Engineer: What is the target?

Analyst: A SnoaL-like domain-containing protein from Bacteroidota, possibly just one domain of it. The site combines a helix, strands and loops, with several aromatic and other nonpolar side chains.

Engineer: The target sequence is: MASLYSNPAEFKDPAFGLEAVPQTREEIAAKYQEMGEMFPDIKDEVVNVYPSGANHVVVEFVSSGSAPDGTKWSLPICTIFTVENGLITKDYTYYNNTPEE

The starting binder, a 125-residue nanobody, is: DVQLVESGGGSVQAGGSLRLSCAASGKTLSTLAVGWFRQAPGKEREGVAAGNWPAGRTYYADSVKGRFTVSLDNAENTVYLQMNSLKPEDTALYYCAAVPPFFLNPLGPGFYDYWGQGTQVTVSS

In silico complex, binder last:
Amino acid sequence: MASLYSNPAEFKDPAFGLEAVPQTREEIAAKYQEMGEMFPDIKDEVVNVYPSGANHVVVEFVSSGSAPDGTKWSLPICTIFTVENGLITKDYTYYNNTPEE
Amino acid sequence: DVQLVESGGGSVQAGGSLRLSCAASGKTLSTLAVGWFRQAPGKEREGVAAGNWPAGRTYYADSVKGRFTVSLDNAENTVYLQMNSLKPEDTALYYCAAVPPFFLNPLGPGFYDYWGQGTQVTVSS
Repeated sequence: MASLYSNPAEFKDPAFGLEAVPQTREEIAAKYQEMGEMFPDIKDEVVNVYPSGANHVVVEFVSSGSAPDGTKWSLPICTIFTVENGLITKDYTYYNNTPEE
Repeated sequence: DVQLVESGGGSVQAGGSLRLSCAASGKTLSTLAVGWFRQAPGKEREGVAAGNWPAGRTYYADSVKGRFTVSLDNAENTVYLQMNSLKPEDTALYYCAAVPPFFLNPLGPGFYDYWGQGTQVTVSS
């Protein structure tokens, strides 16, 4: 998975704040590993793919899994990828990051 | 690896205040979710307060809302739990814990990878 990215690549993820953050391939791999450990049953289902120009792809997908207490969650996500020279250079992800108590 | 060291525990009478500290080495807390948890004898460990510091959000258990405040001192790489208006029911061993940020309410202890050893808080009536 991390090999699909340039080194570094820029990420936006609402759980990590509002700004793009550069990530090395090692950091990207660690994030994917941690996500899989936190949610062993995580599943992503692509809903729509929208190519935009030569270098951008917008993907709508639904991510789902279980919390450690067994509560199931489902999260619609939109990611905008920038692809340059066959590698993802930007991974900008948007979703509702306002969990209620 | 991150190491977490809690301090600031002790004994206090009901209505009093304490401030707990969670100092970290190995990782910068401003890049993490950091939670405070407590466990009284014979009870399950429960989430008290937490911060997702990159997203700038804080979370509190209903039982402590308005009395406890979690904060980050970036310069000291330390997260604090200010506990005011303490009650005997707040008596417990208090732990800090850390995990990479995520999108769910981080008061569940099952989300956390790194834990401190705990600091005892005793509130007498």

How do they meet?

Analyst: Every structure and binding effect here is computed, and none is measured in a laboratory. Numbering runs sequentially along each chain, without an antibody scheme. The binder's CDR3 loop lays Pro101, Phe102, Phe103, Leu104 and Phe111 against a largely nonpolar surface that includes the target's Phe16, Met38, Phe39 and Trp73. In CDR2, Asn52 hydrogen-bonds to the backbone of target Ala15.

Engineer: With that design as the incumbent, what do Y59L in CDR2 and F102Q in CDR3 do?

Analyst: Together they are predicted to impair binding. The binder's Tyr59 rests on target Pro99, and its Phe102 on target Met38. The candidate has no reliable pose. Losing these aromatic surfaces may be the cause, but the edits cannot be separated.

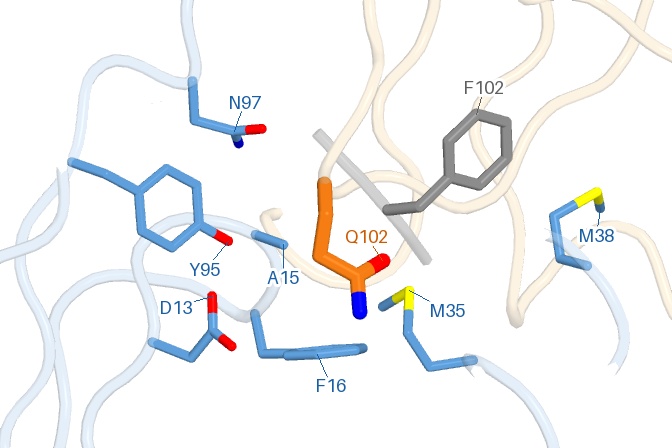
F102Q near target Met35 and Met38, with the old side chain gray, the new one orange and target residues blue. Only one of the repeated predictions is pictured each time, with dashes for its possible hydrogen bonds; some don't hold up in repeat predictions, and the text doesn't count them.

Engineer: What about P54Y in CDR2 with P100K in CDR3?

Analyst: That pair is predicted to diminish binding. Binder Pro54 lies against target Phe16, while binder Pro100 only grazes target Glu34 and Met38. The candidate cannot be placed with confidence. Proline restricts the backbone, so either edit might loosen its loop.

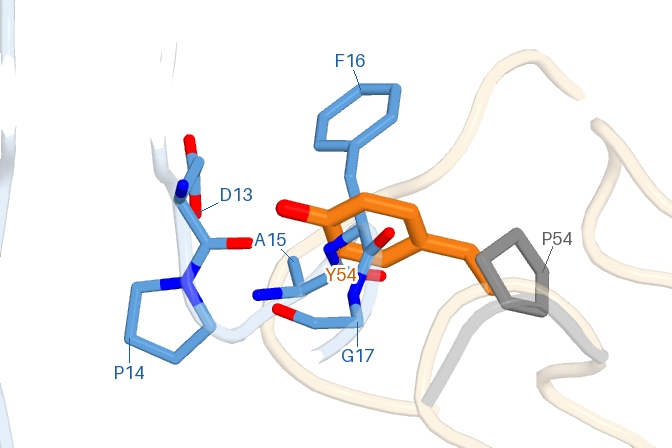
P54Y laid onto the earlier pose, near target Ala15 and Phe16.

Engineer: And F103G with L104V, both in CDR3?

Analyst: They are predicted to impair binding. Binder Phe103 nestles among the target's Phe39, Trp73, Leu75 and Tyr95, and binder Leu104 shares Phe39 and Trp73. Shrinking both probably leaves that patch poorly covered, and no convincing pose emerges.

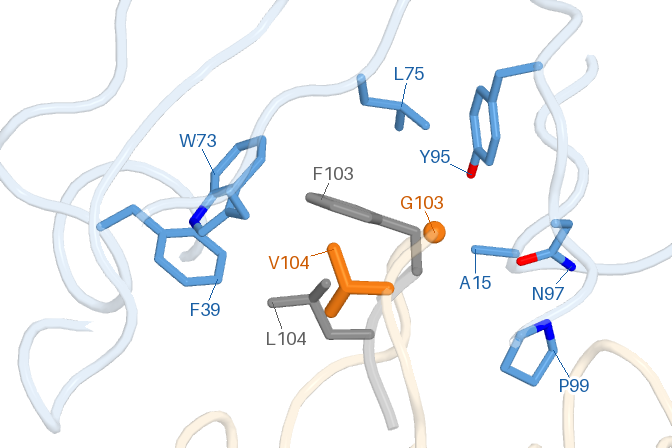
F103G and L104V near target Phe39, Trp73, Leu75 and Tyr95.

Engineer: How does G110R in CDR3 fare?

Analyst: This edit is predicted to diminish binding. Binder Gly110 just brushes target Pro68, and the arginine candidate's placement is uncertain. A long, charged side chain may be hard to accommodate in this version of the loop.

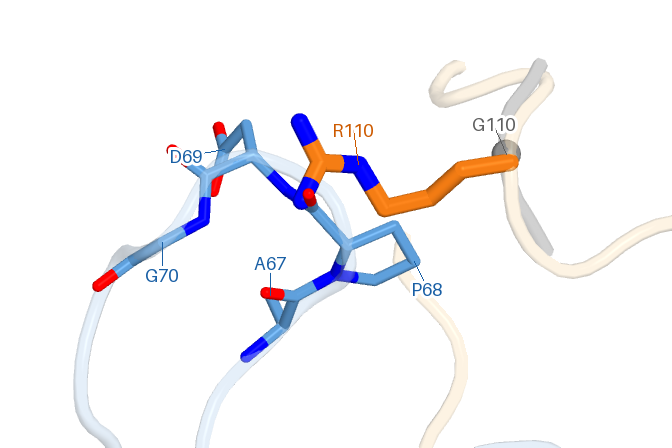
G110R laid onto the earlier pose, near target Ala67, Pro68 and Asp69.

Engineer: What does P106T do in the same loop?

Analyst: It is predicted to impair binding. Binder Pro106 has no lasting contact with the target and the candidate has no dependable pose, so contacts do not explain this. The proline may help shape CDR3.

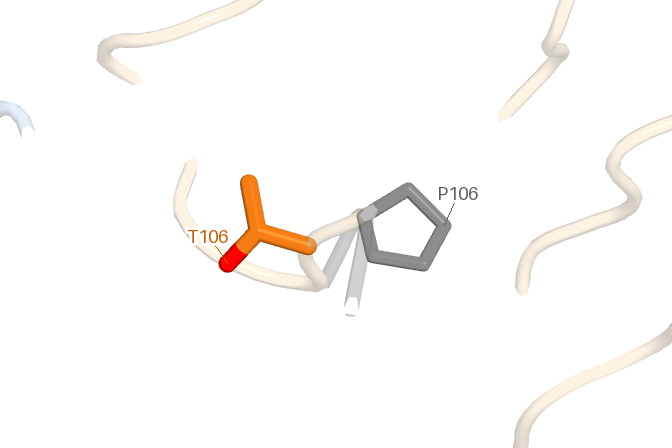
P106T laid onto the earlier pose, with no target residue close enough to draw.

Engineer: What about F103L?

Analyst: Leucine is predicted to diminish binding, and leaves the pose unresolved. It is still hydrophobic, but probably lacks the breadth with which binder Phe103 covers the target's Phe39, Trp73, Leu75 and Tyr95.

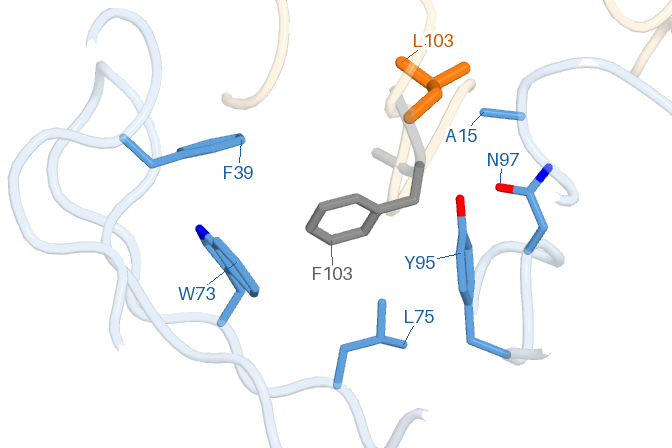
F103L near target Phe39, Trp73, Leu75 and Tyr95.

Engineer: And F103G by itself?

Analyst: It too is predicted to impair binding. Glycine offers no side chain to those same target residues, and again no trustworthy pose results. Removing the binder's ring is enough to incur a penalty, even with its Leu104 intact.

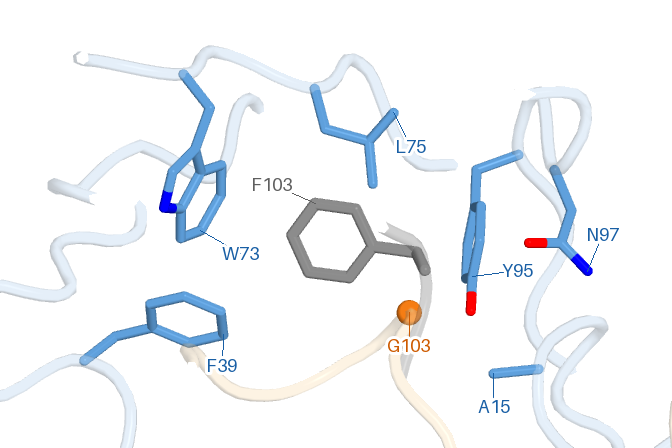
F103G laid onto the earlier pose, near target Phe39, Trp73 and Tyr95.

Engineer: How about F103W?

Analyst: Tryptophan is predicted to boost binding. Binder Trp103 keeps the phenylalanine's contacts with target Phe39, Trp73, Leu75 and Tyr95, and also reaches target Met35. Its larger ring system seems to fill the space more fully. This candidate becomes the incumbent.

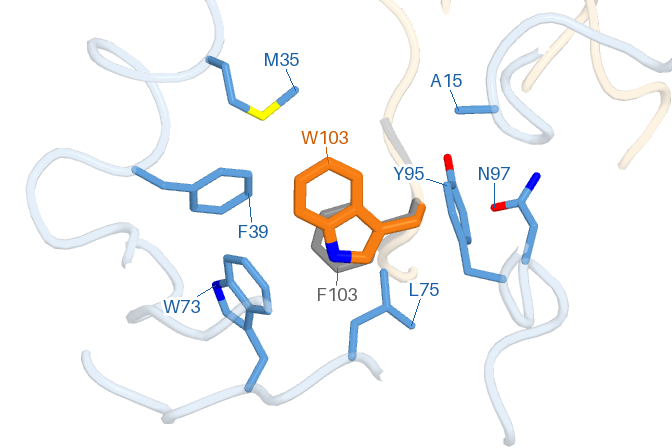
F103W near target Met35, Phe39, Trp73, Leu75 and Tyr95.

Engineer: On that background, what do A55G in CDR2 and F111L in CDR3 do?

Analyst: They are predicted to impair binding severely. Binder Ala55 skims the target's loop around Ala15, while binder Phe111 presses on target Met38, Phe39, Ala67 and Pro68. The candidate has no credible pose. Losing the ring is a plausible cause, though glycine could also loosen CDR2.

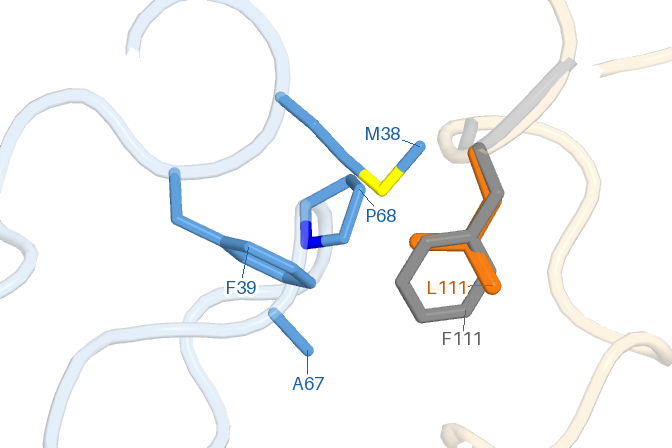
F111L laid onto the earlier pose, near target Met38, Phe39, Ala67 and Pro68.

Engineer: What happens with W103R and G110R together?

Analyst: The pair is predicted to improve binding, and becomes the incumbent. The pose shifts. Where the tryptophan sat among nonpolar side chains, binder Arg103 forms a salt bridge with target Asp13, lies against Ile77 and Tyr95, and makes a backbone hydrogen bond to Asn97. Binder Arg110 replaces glycine's glancing contact with packing on target Ala67 and Thr71, plus hydrogen bonds to Thr71 and the Lys72 backbone.

Elsewhere, the binder's Pro100, Leu104 and Phe111 gain target Met38, Leu75 and Trp73, respectively. Its Pro54, Tyr59 and Leu104 lose target Phe16, Pro99 and Phe39. Arginine's long stem and charged tip seem to suit this mixed surface. Since G110R alone was unfavorable in the starting design, its value probably depends on the new arrangement, and neither edit gets sole credit.

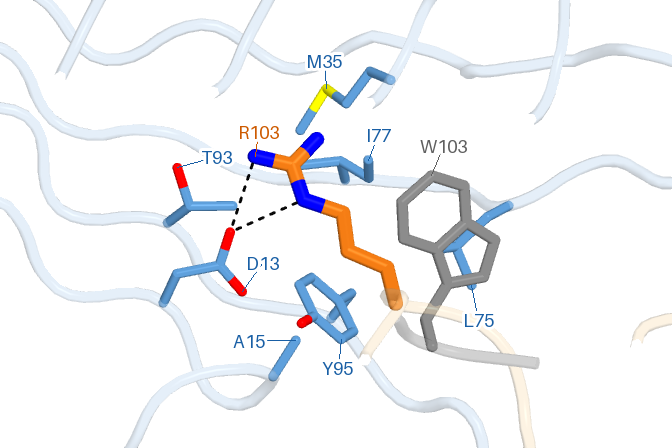
W103R near target Asp13, Ile77 and Tyr95.

Engineer: With both arginines carried forward, what does F102Y do?

Analyst: It is predicted to diminish binding. Binder Tyr102 keeps the phenylalanine's contacts with target Met38 and Phe39 and adds Met35. Target Phe39 meanwhile trades binder Phe111 for Leu104. The hydroxyl may be poorly suited to these nonpolar surroundings, despite the added contact.

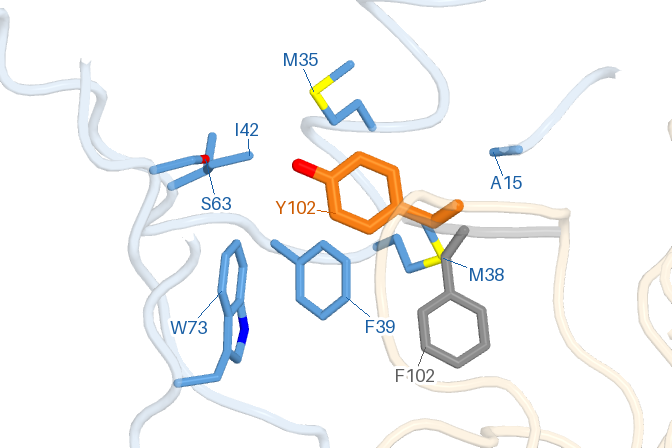
F102Y near target Met35, Met38 and Phe39.

Engineer: And F102L?

Analyst: Leucine is predicted to diminish binding sharply. It still touches target Met38 and Phe39, and Phe39 again trades binder Phe111 for Leu104, while binder Pro100 gains target Glu34. Those contacts hardly explain so large a drop. A flat ring may simply fit better than a branched chain.

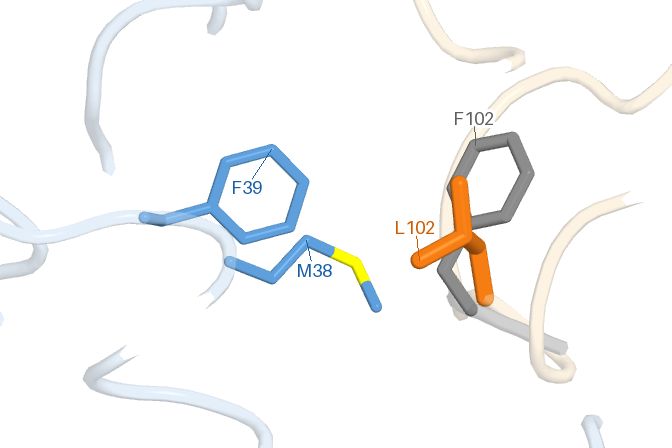
F102L beside target Met38 and Phe39.

Engineer: What about N52L in CDR2 with R103W?

Analyst: That combination is predicted to impair binding greatly, and yields no reliable pose. Leucine's side chain cannot reproduce binder Asn52's hydrogen bond to the target's Ala15 backbone, and tryptophan cannot replace binder Arg103's salt bridge to target Asp13. Either loss could matter.

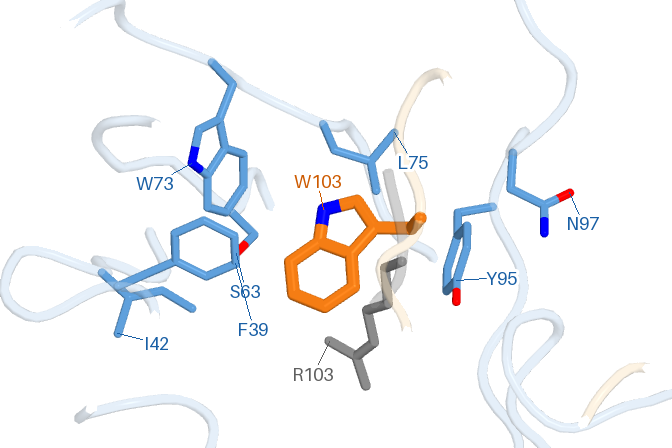
R103W near target Phe39, Trp73, Leu75 and Tyr95.

Engineer: How does F102Y fare with N105F, also in CDR3?

Analyst: The pair is predicted to diminish binding steeply. Binder Tyr102 leaves target Met38 and Phe39 for Phe16, Lys31, Glu34 and Met35. Binder Asn105 hydrogen-bonds to the target's Asn97 backbone and touches Pro99, whereas Phe105 only packs, against Leu75, Asn97 and Pro99. Binder Arg103 swaps target Asp13 and Asn97 for Asp44 and Ser63, and binder Leu104 loses target Trp73. The drop exceeds that for F102Y alone, suggesting that the asparagine helps position the loop.

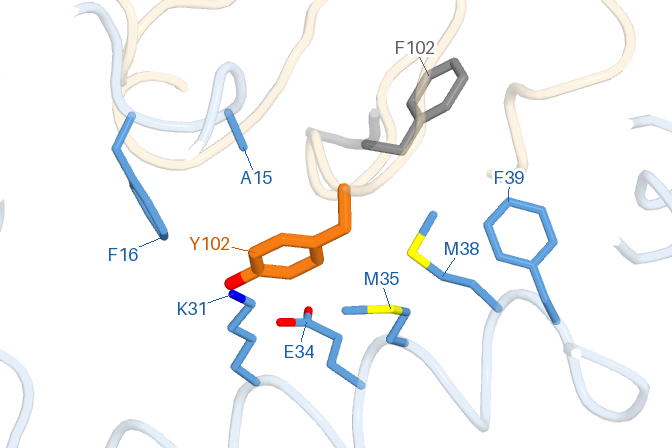
F102Y near target Phe16, Lys31, Glu34 and Met35.

Engineer: And F102Y with L104V?

Analyst: These edits are predicted to impair binding. Binder Tyr102 makes the same move toward target Phe16 and Lys31. Binder Leu104 rests on target Trp73 and Leu75, but the shorter valine only grazes Met38, Phe39 and Asn97. Binder Arg103 again abandons target Asp13 and Asn97 for Asp44, while binder Pro100 and Pro101 gain target Glu34 and Ala15. Since F102Y is unfavorable by itself, valine's share is unclear.

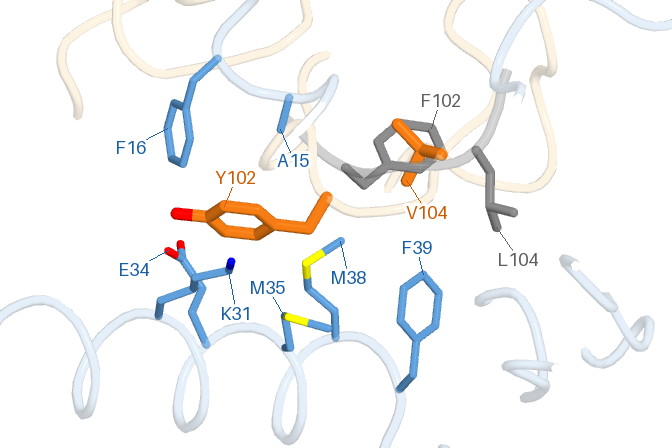
F102Y and L104V, with target Phe16, Glu34, Met38 and Phe39.

Engineer: What about R103W with N105F?

Analyst: They are predicted to impair binding heavily. Binder Trp103 merely brushes target Ala15, giving up arginine's salt bridge and packing. Binder Phe105 settles on target Trp73 and Leu75 instead of bonding to Asn97. The binder gains contacts with target Gly17, Tyr95 and Thr98, but its Pro100 and Phe102 lose target Met38, and its Leu104 loses Leu75. The new packing apparently cannot replace the polar anchors.

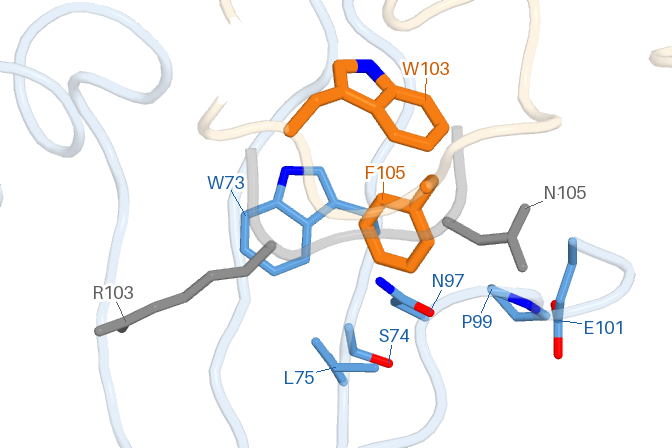
R103W and N105F, with the old binder laid onto the new pose near target Trp73, Leu75 and Asn97.

Engineer: And F102Y with R103W?

Analyst: This pairing is predicted to diminish binding markedly. It replaces the binder's ring on target Met38 and Phe39 and removes its charge beside Asp13, leaving the pose in doubt. F102Y alone costs less and retains a pose, which suggests Arg103 matters in this background, although tryptophan suited the earlier one.

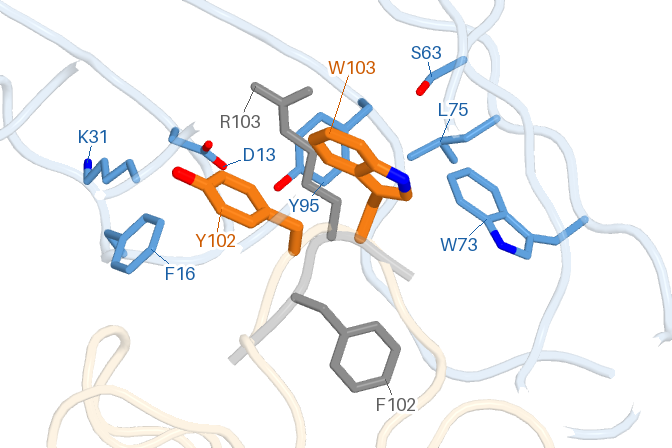
R103W and F102Y, with target Asp13, Phe16, Trp73 and Tyr95.

Engineer: What does P109K in CDR3 do?

Analyst: Lysine is predicted to boost binding, so the edit is kept. Binder Pro109 has no consistent target contact, and Lys109 only just reaches target Glu101. Its neighbor Arg110, however, now packs against that glutamate and forms a salt bridge with it, while binder Pro100 loses target Met38. The benefit may be indirect, through a freer backbone or extra positive charge near the target's acidic tail.

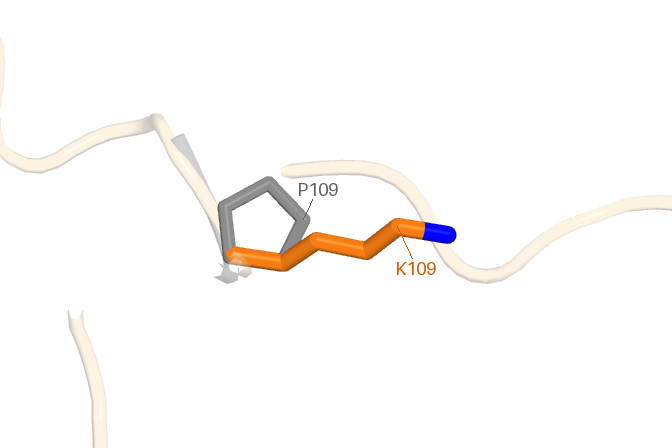
P109K, with no target residue close enough to draw.

Engineer: Which design is best overall?

Analyst: That last candidate, which carries F103R, P109K and G110R relative to the start. It is predicted to improve binding greatly over the starting design, with moderate confidence in the modelled interface.

Its sequence is: DVQLVESGGGSVQAGGSLRLSCAASGKTLSTLAVGWFRQAPGKEREGVAAGNWPAGRTYYADSVKGRFTVSLDNAENTVYLQMNSLKPEDTALYYCAAVPPFRLNPLGKRFYDYWGQGTQVTVSS

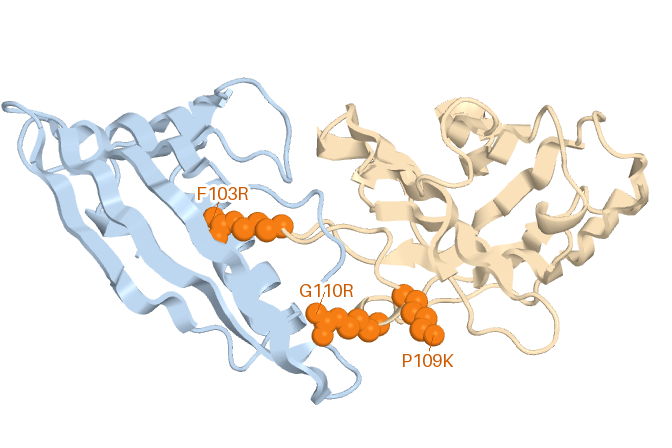
The final complex, with the target pale blue, the binder pale orange and side chains that differ from the start as orange spheres.

Engineer: What does this target want from a binder?

Analyst: The predictions favor a CDR3 with nonpolar packing framed by polar anchors. Phenylalanine at binder position 102 covers target Met38 and Phe39, Leu104 covers Trp73 and Leu75, and Phe111 covers Phe39, Ala67 and Trp73. Binder Arg103 pairs with target Asp13, and binder Arg110 with Thr71, the Lys72 backbone and Glu101, apparently helped by lysine at 109. The binder's Asn52 and Asn105 bond to the target's backbone at Ala15 and Asn97, with CDR2's Arg57 and Tyr59 also bonding to Asn97. The evidence for Leu104, Phe111 and the asparagines comes only from contacts and combined edits.

The predictions disfavor leucine or tyrosine at binder position 102, glycine or leucine at 103, and threonine in place of Pro106. They also favor keeping the arginines together: Arg110 is unfavorable in the starting loop, and every candidate that retains it while returning to Trp103 fares far worse, though each carries another edit too.